# Nanobody substitutions against ethylmalonyl-CoA decarboxylase

Target, ethylmalonyl-CoA decarboxylase from Bacillales: MSSVLLERDYDGIVWFTINRPEKRNAINDEVMDALQDTIRLVEENDKVKVLVITGAGDQAFCSGGDLSEFHHLHTKEEAYRMLSKMGTILYSLLTLSKPTVALLNGMAVGGGCELATACDFRYAKQGIKAGFIQGTLGITTGWGGASMLFEKLPYAYALDLLLRAERVPIEKMVEYGWVHALLTEENRKEQCRKLLSPYLAQSVPVLRSYKQYAVKKWKTDEFRTKFFAEIEQCAVLWESEEHEEAVRTFLNRK

Starting nanobody, numbered sequentially along the chain: QLQLVESGGGLVQAGGSLRLSCTASGSTYFMGWFRQGPGKEREFVAVINWGNGKLYYVDSVKGRFTISRDNAKNTLYLQMNSLKSEDTAVYYCAAVISLDALEWEYWGKGTRVTVSS

This is the structural model for those sequences.
């Protein structure tokens, strides 16, 4: 089974589905490479108007990085190498010149929330939870999620989600402006398509022009430096006593 | 779904030894052993971080139990020496692929270890 399902719709949507439901759609190198290639395709193809990212199944959108496939994560430097690969991909997603949607088919946690935040919009299934839970692990956002969140939410709401470090009902994410629509169980792709129909009625040059006005501020050396400094700090914390204590606490969970 | 299959349990006299094994159907990040004794809550026994090789033991088994692995077979071993009656329990293999999961995701069916005096 492919780790990614890629579909191109007749009306200009590209659907990128993380297809690892047995692993809560955790992201491995195959998914990273496919996402990077898909971002390039969307940017370069004049017939593509919108990128939608979602997960397979009903349990999870994305649970963050699949650490079972990385064997040399002893040092800060090794952690940074892994984190910055995905960070680079999310920076490309953030600055993509066409609209992007995270369709939250299920729970989003940790790196899954960072992926969703890199998209312009989040449409979520009713009844799910989401959370930037990294603090409970004694680390911070490792893929640039805080830099992006502070750009997209009012300061106090963004900081609250990061500092509380817990899964919250999706209704709180609507209240905070992180989620832009709630969807029912039935035909989520069709509901998503209906929400996108006004955008799909526009030409690619119009969509590209408006998106480029919005992302220009993030294509600066200042923002890029801040974004990757955040990722490096997570790598520093990877070696911390606080992270080790969080691991020991995790070992004792039932 | 990731599957974990334990083996090696049985009846042994106090002071004896037993070796447990657990084979995973795919790669894991943390993998290890938990146990549940009669009337007790389940507790961690020994865990390996598969990625960096770091080992964790509960204090009551340090110096007596040794965790080891065979990467080619995705198999984890628990060598249990100097067994005590307190070690009597059902031993479970468990695994996690991501720290973001916040709970142990995958469990074996368990293998019974009985230490007689």
């Amino acid at each position: 089974m492919s780790s990614v399902l890629l579909e191109r719709d007749y009306d200009g949507i590209v659907w990128f589905t993380i297809n690892r439901p047995e692993k809560r759609n955790a992201i491995n190198d195959e998914v990273m490479d496919a996402l990077q290639d898909t971002i390039r395709l969307v940017e370069e193809n004049d017939k593509v108007k919108v990128l939608v990212i979602t997960g397979a199944g009903d349990q999870a959108f994305c649970s963050g990085g699949d650490l079972s496939e990385f064997h040399h994560l002893h040092t800060k430097e090794e952690a940074y190498r892994m984190l910055s690969k995905m960070g680079t991909i999310l920076y490309s997603l953030l600055t993509l010149s066409k609209p992007t949607v995270a369709l939250l088919n299920g729970m989003a946690v940790g790196g899954g929330c960072e992926l969703a935040t890199a998209c312009d919009f989040r449409y979520a299934k009713q009844g799910i939870k989401a959370g930037f839970i990294q603090g409970t692990l004694g680390i911070t956002t490792g893929w640039g999620g805080a830099s992006m969140l502070f750009e997209k939410l009012p300061y106090a709401y963004a900081l609250d989600l990061l500092l509380r470090a817990e899964r919250v009902p999706i209704e709180k994410m609507v209240e905070y402006g992180w989620v832009h629509a709630l969807l029912t169980e039935e035909n989520r792709k069709e509901q998503c398509r209906k929400l996108l129909s006004p955008y799909l009625a526009q030409s690619v040059p119009v969509l590209r022009s408006y998106k480029q006005y919005a992302v220009k501020k993030w294509k600066t050396d200042e923002f890029r430096t801040k974004f990757f400094a955040e990722i490096e700090q997570c790598a520093v914390l990877w070696e911390s006593e606080e992270h080790e204590e969080a691991v020991r606490t995790f070992l004792n969970r039932k | 779904q990731l599957q974990l299959v334990e083996s090696g349990g049985g009846l042994v006299q106090a002071g004896g030894s037993l070796r447990l094994s657990c084979t995973a159907s795919g790669s894991t990040y943390f993998m290890g052993w938990f146990r549940q004794g009669p009337g007790k809550e389940r507790e961690f026994v020994a865990v390996i971080n598969w990625g960096n090789g770091k080992l964790y033991y509960v204090d009551s088994v340090k110096g007596r139990f040794t965790i080891s692995r065979d990467n080619a077979k995705n198999t984890l071993y628990l060598q249990m020496n100097s067994l005590k009656s307190e070690d009597t329990a059902v031993y479970y293999c468990a695994a996690v692929i991501s720290l973001d999961a916040l709970e142990w995701e995958y469990w074996g069916k368990g293998t019974r270890v009985t230490v007689s005096s």

All structures and binding effects here are computed predictions, with no experimental test behind them.

## D100S + L102G

In the binder's CDR3, D100 touched target S63, V109 and I133 and hydrogen-bonded to the G111 backbone, while L102 lay against target I133 and R253. Predicted affinity was essentially unchanged, so the starting sequence remained the working design. S100 kept only the V109 contact, and G102 kept a backbone hydrogen bond to R253, suggesting that the original side chains offered little net benefit.

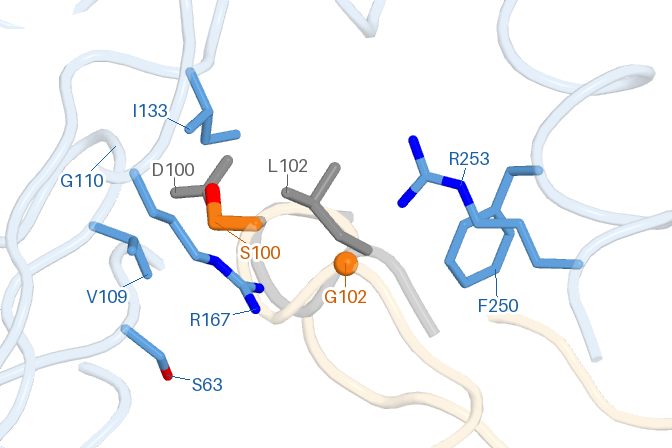
D100S + L102G near target V109, I133 and R253, with old side chains gray, new ones orange and target residues blue. Throughout, dashed lines are the polar contacts of just the one model drawn; a bond that most other predictions lack is treated as absent in the text.

## N52T + L102E

N52 in CDR2 touched target H74 and made a backbone hydrogen bond to it; L102 contacted target I133 and R253. The pair left predicted affinity about level and was dropped. E102 traded its old contacts for a salt bridge with target R167, while T52 lost the hydrogen bond. Gains and losses may have cancelled.

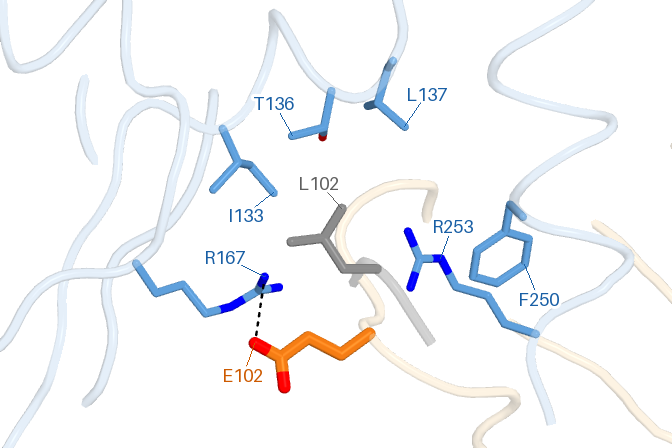
L102E beside target I133, R167 and R253.

## F30L + E105D

F30 in CDR1 rested on the target helix at V247 and F250, and E105 in CDR3 formed a salt bridge with target R24. Predicted affinity increased, and this became the working design. L30 touched only F250, while D105 kept the salt bridge and also packed against R24. The shorter acid may fit that arginine more closely, though neither substitution was tested alone.

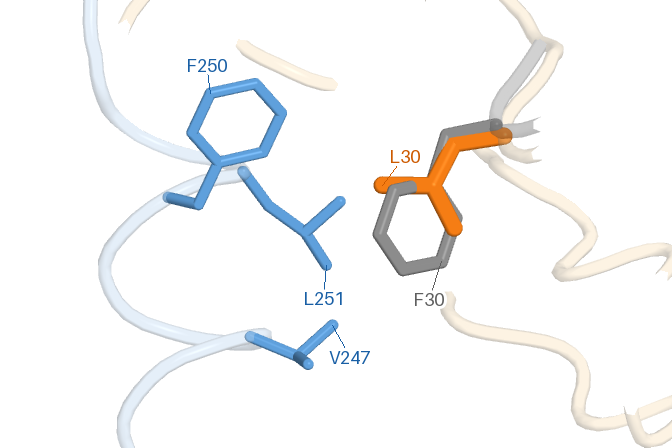
F30L beside target V247, F250 and L251.

## D100N + L102E

D100 now touched target G110 and hydrogen-bonded to the G111 backbone, while L102 contacted target I133 and R253. Predicted affinity was much higher, and both substitutions were carried forward.

N100 hydrogen-bonded to the target S63 backbone, touched I133 and bonded to R167 through its own backbone. E102 formed a salt bridge with R167, and binder A101 took over the backbone bond to R253. Since L102E had brought no gain alongside N52T, glutamate may work best beside a neutral residue 100, although the background had also changed.

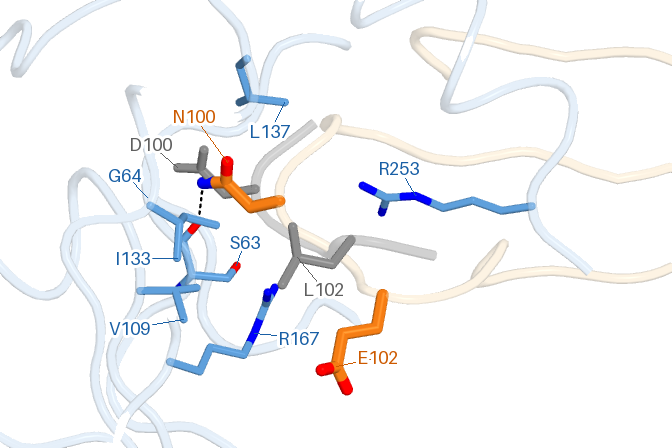
D100N + L102E near target S63, I133 and R167.

## Y29V + Y106F

Y29 in CDR1 leaned on target L67, and Y106 at the end of CDR3 hydrogen-bonded to the target E22 backbone. The pair was predicted to weaken binding greatly and was discarded. The binder could not be placed reliably, leaving its contacts unknown. Valine's short reach or phenylalanine's missing hydroxyl could have been responsible.

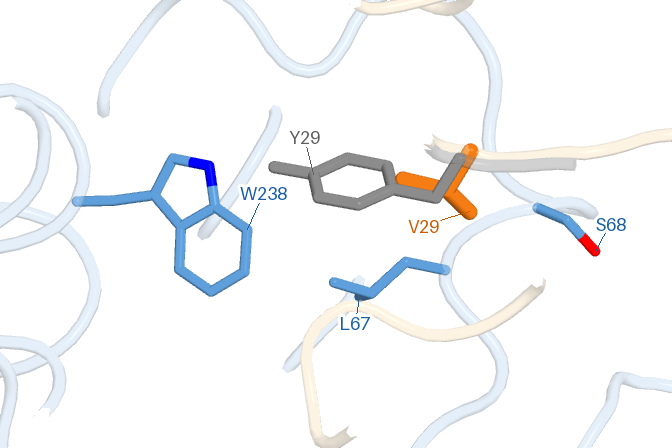
Y29V, laid onto the earlier design's pose, near target L67, S68 and W238.

## A101L + D105E

In CDR3, the A101 backbone bonded to target R253, and D105 paired with target R24. Predicted affinity held about steady, and the working design stayed as it was. L101 kept the backbone bond and reached R24, while E105 all but lost that arginine. The new packing may have offset the missing salt bridge.

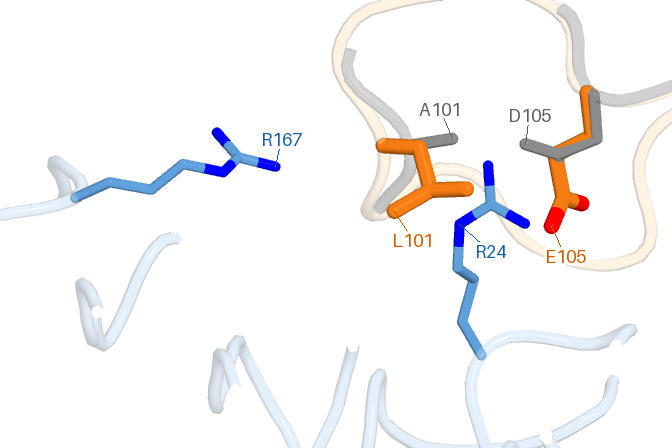
A101L + D105E near target R24 and R167.

## K54N + I97R

K54 in CDR2 formed a salt bridge with target E244. I97 in CDR3 sat against target loop residues K23, D66 and S68, its backbone bonded to that of L67. Predicted affinity decreased sharply, and neither substitution was kept.

N54 replaced the salt bridge with a hydrogen bond. R97 added hydrogen bonding to S68 but brought a positive charge close to K23, and binder Y106 lost its bond to target E22. Poorer electrostatics at either site could explain the decline.

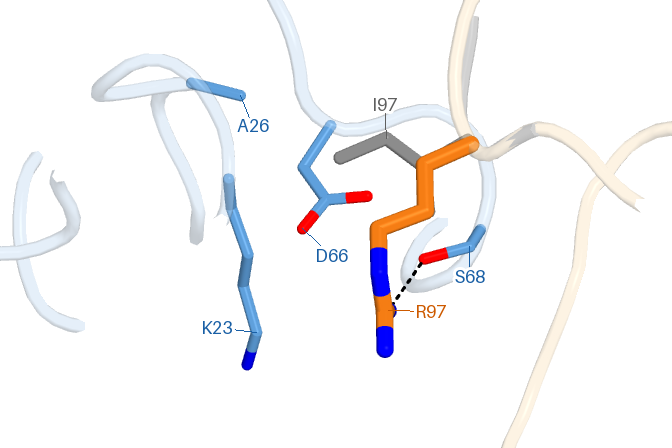
I97R among target K23, D66 and S68.

## I97T + E103D

I97 contacted target K23, D66 and S68, whereas E103, further along CDR3, only grazed target F250 and K254. This design had much lower predicted affinity and was set aside. T97 kept the backbone bond to target L67 but lost D66, and D103 remained peripheral. A smaller, more polar residue 97 may fit poorly, but these modest contact changes do not explain so large a drop.

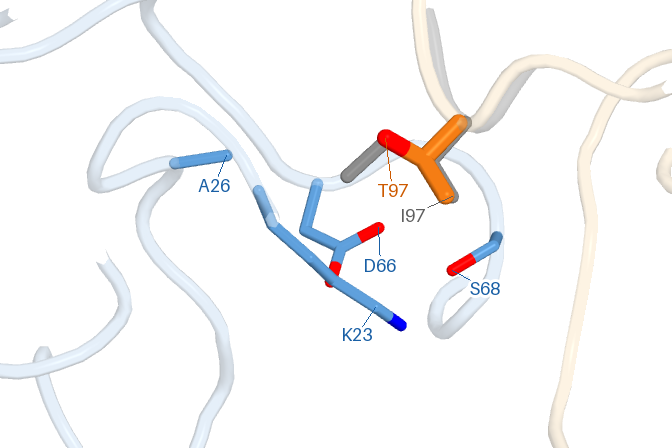
I97T among target K23, D66 and S68.

## G51T + E103G

G51 in CDR2 was bonded backbone to backbone with target L73, and E103 had little contact with target F250 and K254. The substitutions were predicted to strengthen binding and joined the working design. T51 kept the L73 bond, added one to the target H72 backbone and packed against F70, while G103 stayed at the margin. Closer pairing with this target loop is a plausible cause, though removing the glutamate may also have helped.

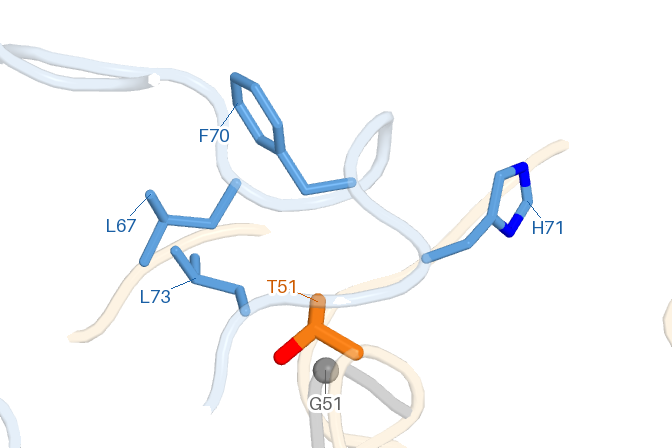
G51T beside target F70, H71 and L73.

## Y29T + A101L

Y29 lay against target L67, and the A101 backbone bonded to target R253. Predicted affinity fell steeply, so the pair was dropped. No dependable model of the complex emerged. A101L had been tolerated alongside D105E, while both designs that shortened Y29 fared badly, which casts suspicion on losing the tyrosine without isolating it.

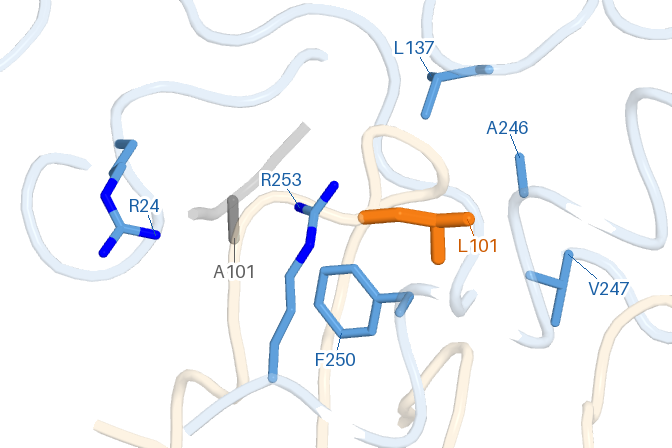
A101L, laid onto the earlier design's pose, near target R24, F250 and R253.

## N52D + A101S

N52 touched target H74, and A101 met target R253 through its backbone. There was no appreciable change in predicted affinity, and the pair was not retained. D52 kept the packing and added a backbone hydrogen bond to H74; S101 preserved the R253 bond. Neither contact seemed to depend on the original side chain.

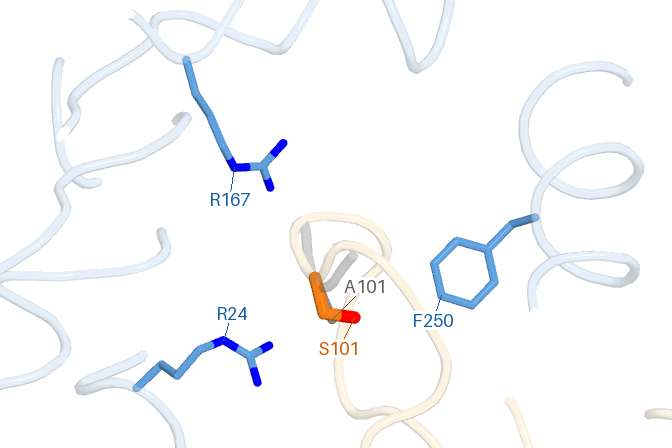
A101S near target R24, R167 and F250.

## E102Y + G103D

E102 held the salt bridge with target R167, while G103 skirted target F250, R253 and K254. Predicted affinity was far lower, and the working design stood. Y102 left R167 for target L137 and R253, and D103 formed a salt bridge with R253. Elsewhere, binder L99 lost target V247 and F250, and binder E41 lost its salt bridge with target K254. The new contacts apparently could not repay these losses.

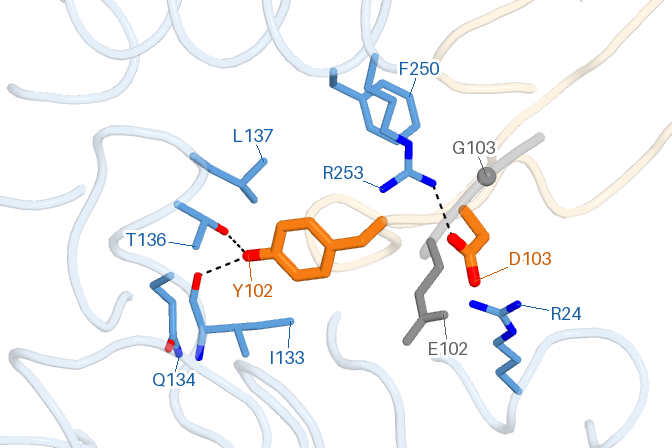
E102Y + G103D near target L137, F250 and R253.

## W50N + L99W

W50 in CDR2 only brushed target H71, while L99 in CDR3 nestled among hydrophobic target residues L137, V247 and F250. Predicted affinity decreased, and the pair was discarded. N50 stayed marginal. W99 reached target I133 and hydrogen-bonded to T136 but left V247, and binder N100 lost target S63 and I133. The bulky indole may have displaced its neighbor, though a cost from W50N cannot be excluded.

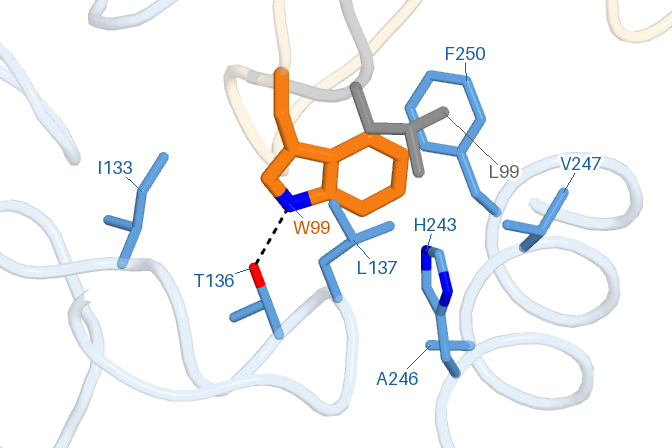
L99W among target I133, T136, L137 and F250.

## Y56D + L99M

Y56, on the strand leaving CDR2, lay along target helix residues E244, V247, R248 and L251 and hydrogen-bonded to E244. L99 touched target L137, V247 and F250. Binding was predicted to weaken markedly, and neither substitution was kept. The modeled arrangement was too uncertain to assign contacts. Methionine is a fairly conservative replacement, so the likelier cause was exchanging an aromatic ring for an acid beside E244.

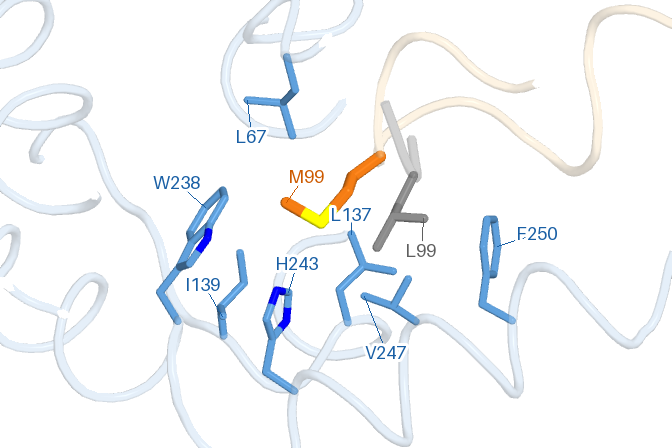
L99M near target L67, L137, V247 and F250.

## T51N + N100D

T51 touched target F70 and paired with the H72 and L73 backbones; N100 contacted target S63, I133 and R167. With predicted affinity lower, the working design was left unchanged.

N51 kept its contacts and added a hydrogen bond to the target L67 backbone. D100 lost the bond to the S63 backbone, and binder E41 lost its salt bridge with target K254. Aspartate lacks asparagine's side-chain donor, which may explain the decline and would fit the earlier gain from D100N + L102E.

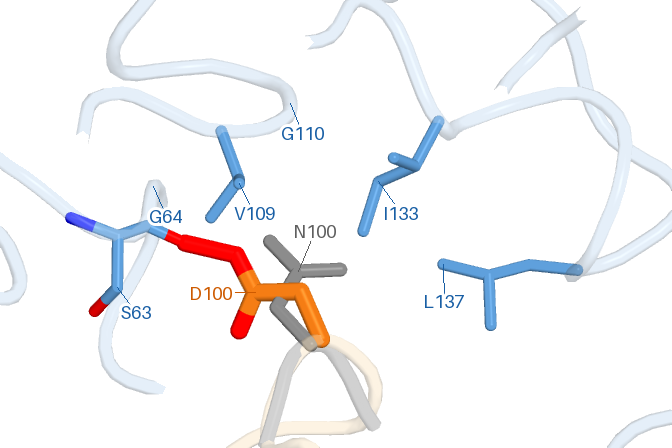
N100D beside target S63, V109 and I133.

## Y56V + I97H

Y56 covered the target helix from E244 to L251, and I97 rested on target K23, D66 and S68. Predicted affinity decreased greatly, and the design was dropped. It had no well-defined binding orientation. Valine probably could not span the helix, and histidine may have fitted the loops poorly. Their effects cannot be separated, but every design altering either position had a large predicted loss.

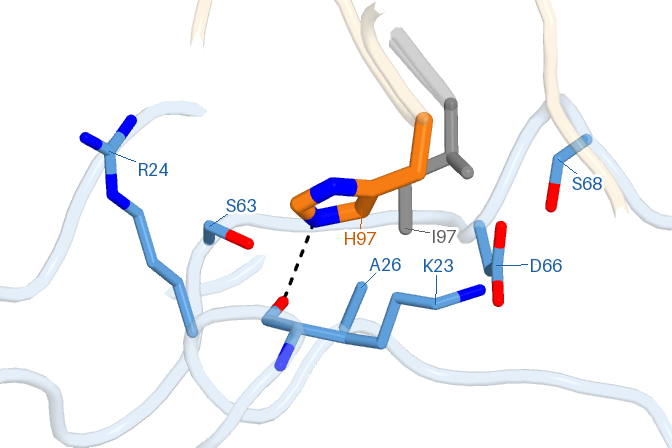
I97H near target K23, R24, D66 and S68.

## T51Y + L99Y

T51 lay along the target loop at F70, H72 and L73, and L99 met target L137, V247 and F250. The tyrosines were predicted to weaken binding substantially and were not kept.

The binder shifted, placing Y51 on target A79 and W238, and Y99 on target L67, M82, L83 and W238. Binder N52 lost target H74, Y56 lost its hydrogen bond to target E244, and N100 lost target I133. One or both rings were probably too large for the original arrangement.

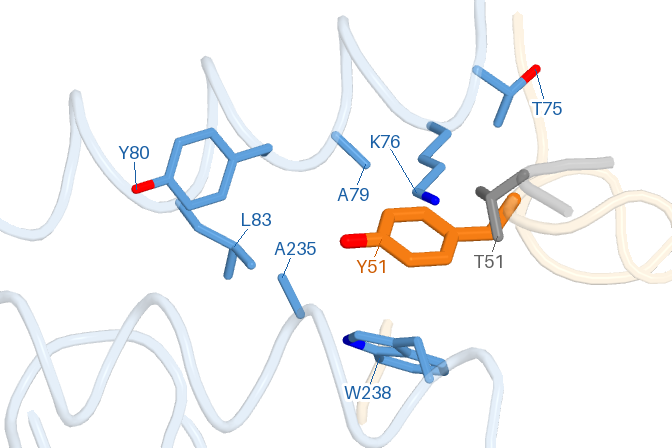
T51Y, with the old binder laid onto the new pose, near target A79 and W238.

## F30L + G51T + D100N + L102E + E103G + E105D

The best design overall combined these substitutions and had much higher predicted affinity than the starting nanobody.

Final sequence: QLQLVESGGGLVQAGGSLRLSCTASGSTYLMGWFRQGPGKEREFVAVINWTNGKLYYVDSVKGRFTISRDNAKNTLYLQMNSLKSEDTAVYYCAAVISLNAEGWDYWGKGTRVTVSS

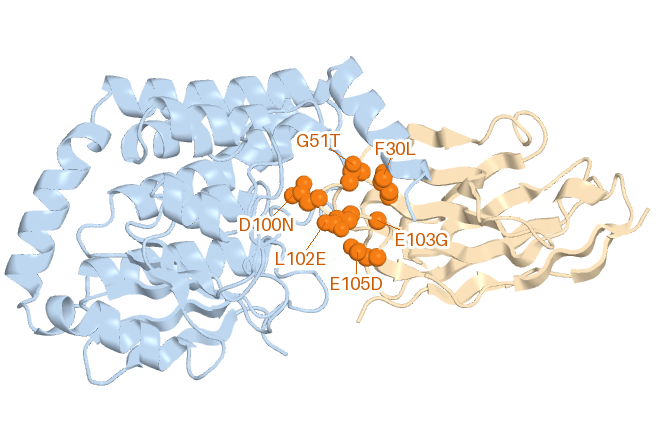
The final complex, with the target pale blue, the binder pale orange and side chains that differ from the start as orange spheres.

The predictions favored a binder that covered the target's E244–L251 helix with aromatic and aliphatic residues: Y56, L99 and W104, supported by F44, V47 and V96. Against the target's L67–H74 loop, they favored an aromatic Y29, a hydrophobic I97 and a compact T51, the latter two also pairing through their backbones.

The preferred polar pattern was a neutral hydrogen-bond donor at binder position 100 for the target S63 backbone, acids at 102 and 105 for target R167 and R24, and lysine at 54 for target E244. Binder positions 52 and 101 appeared more tolerant, and glycine sufficed at 103.

The predictions disfavored shortening binder Y29 or Y56, polar or positive residues at 97, large aromatics at 99 or 51, and giving up the salt bridges to target R167 or E244. Because substitutions always came in pairs, each preference for a single position remains an inference.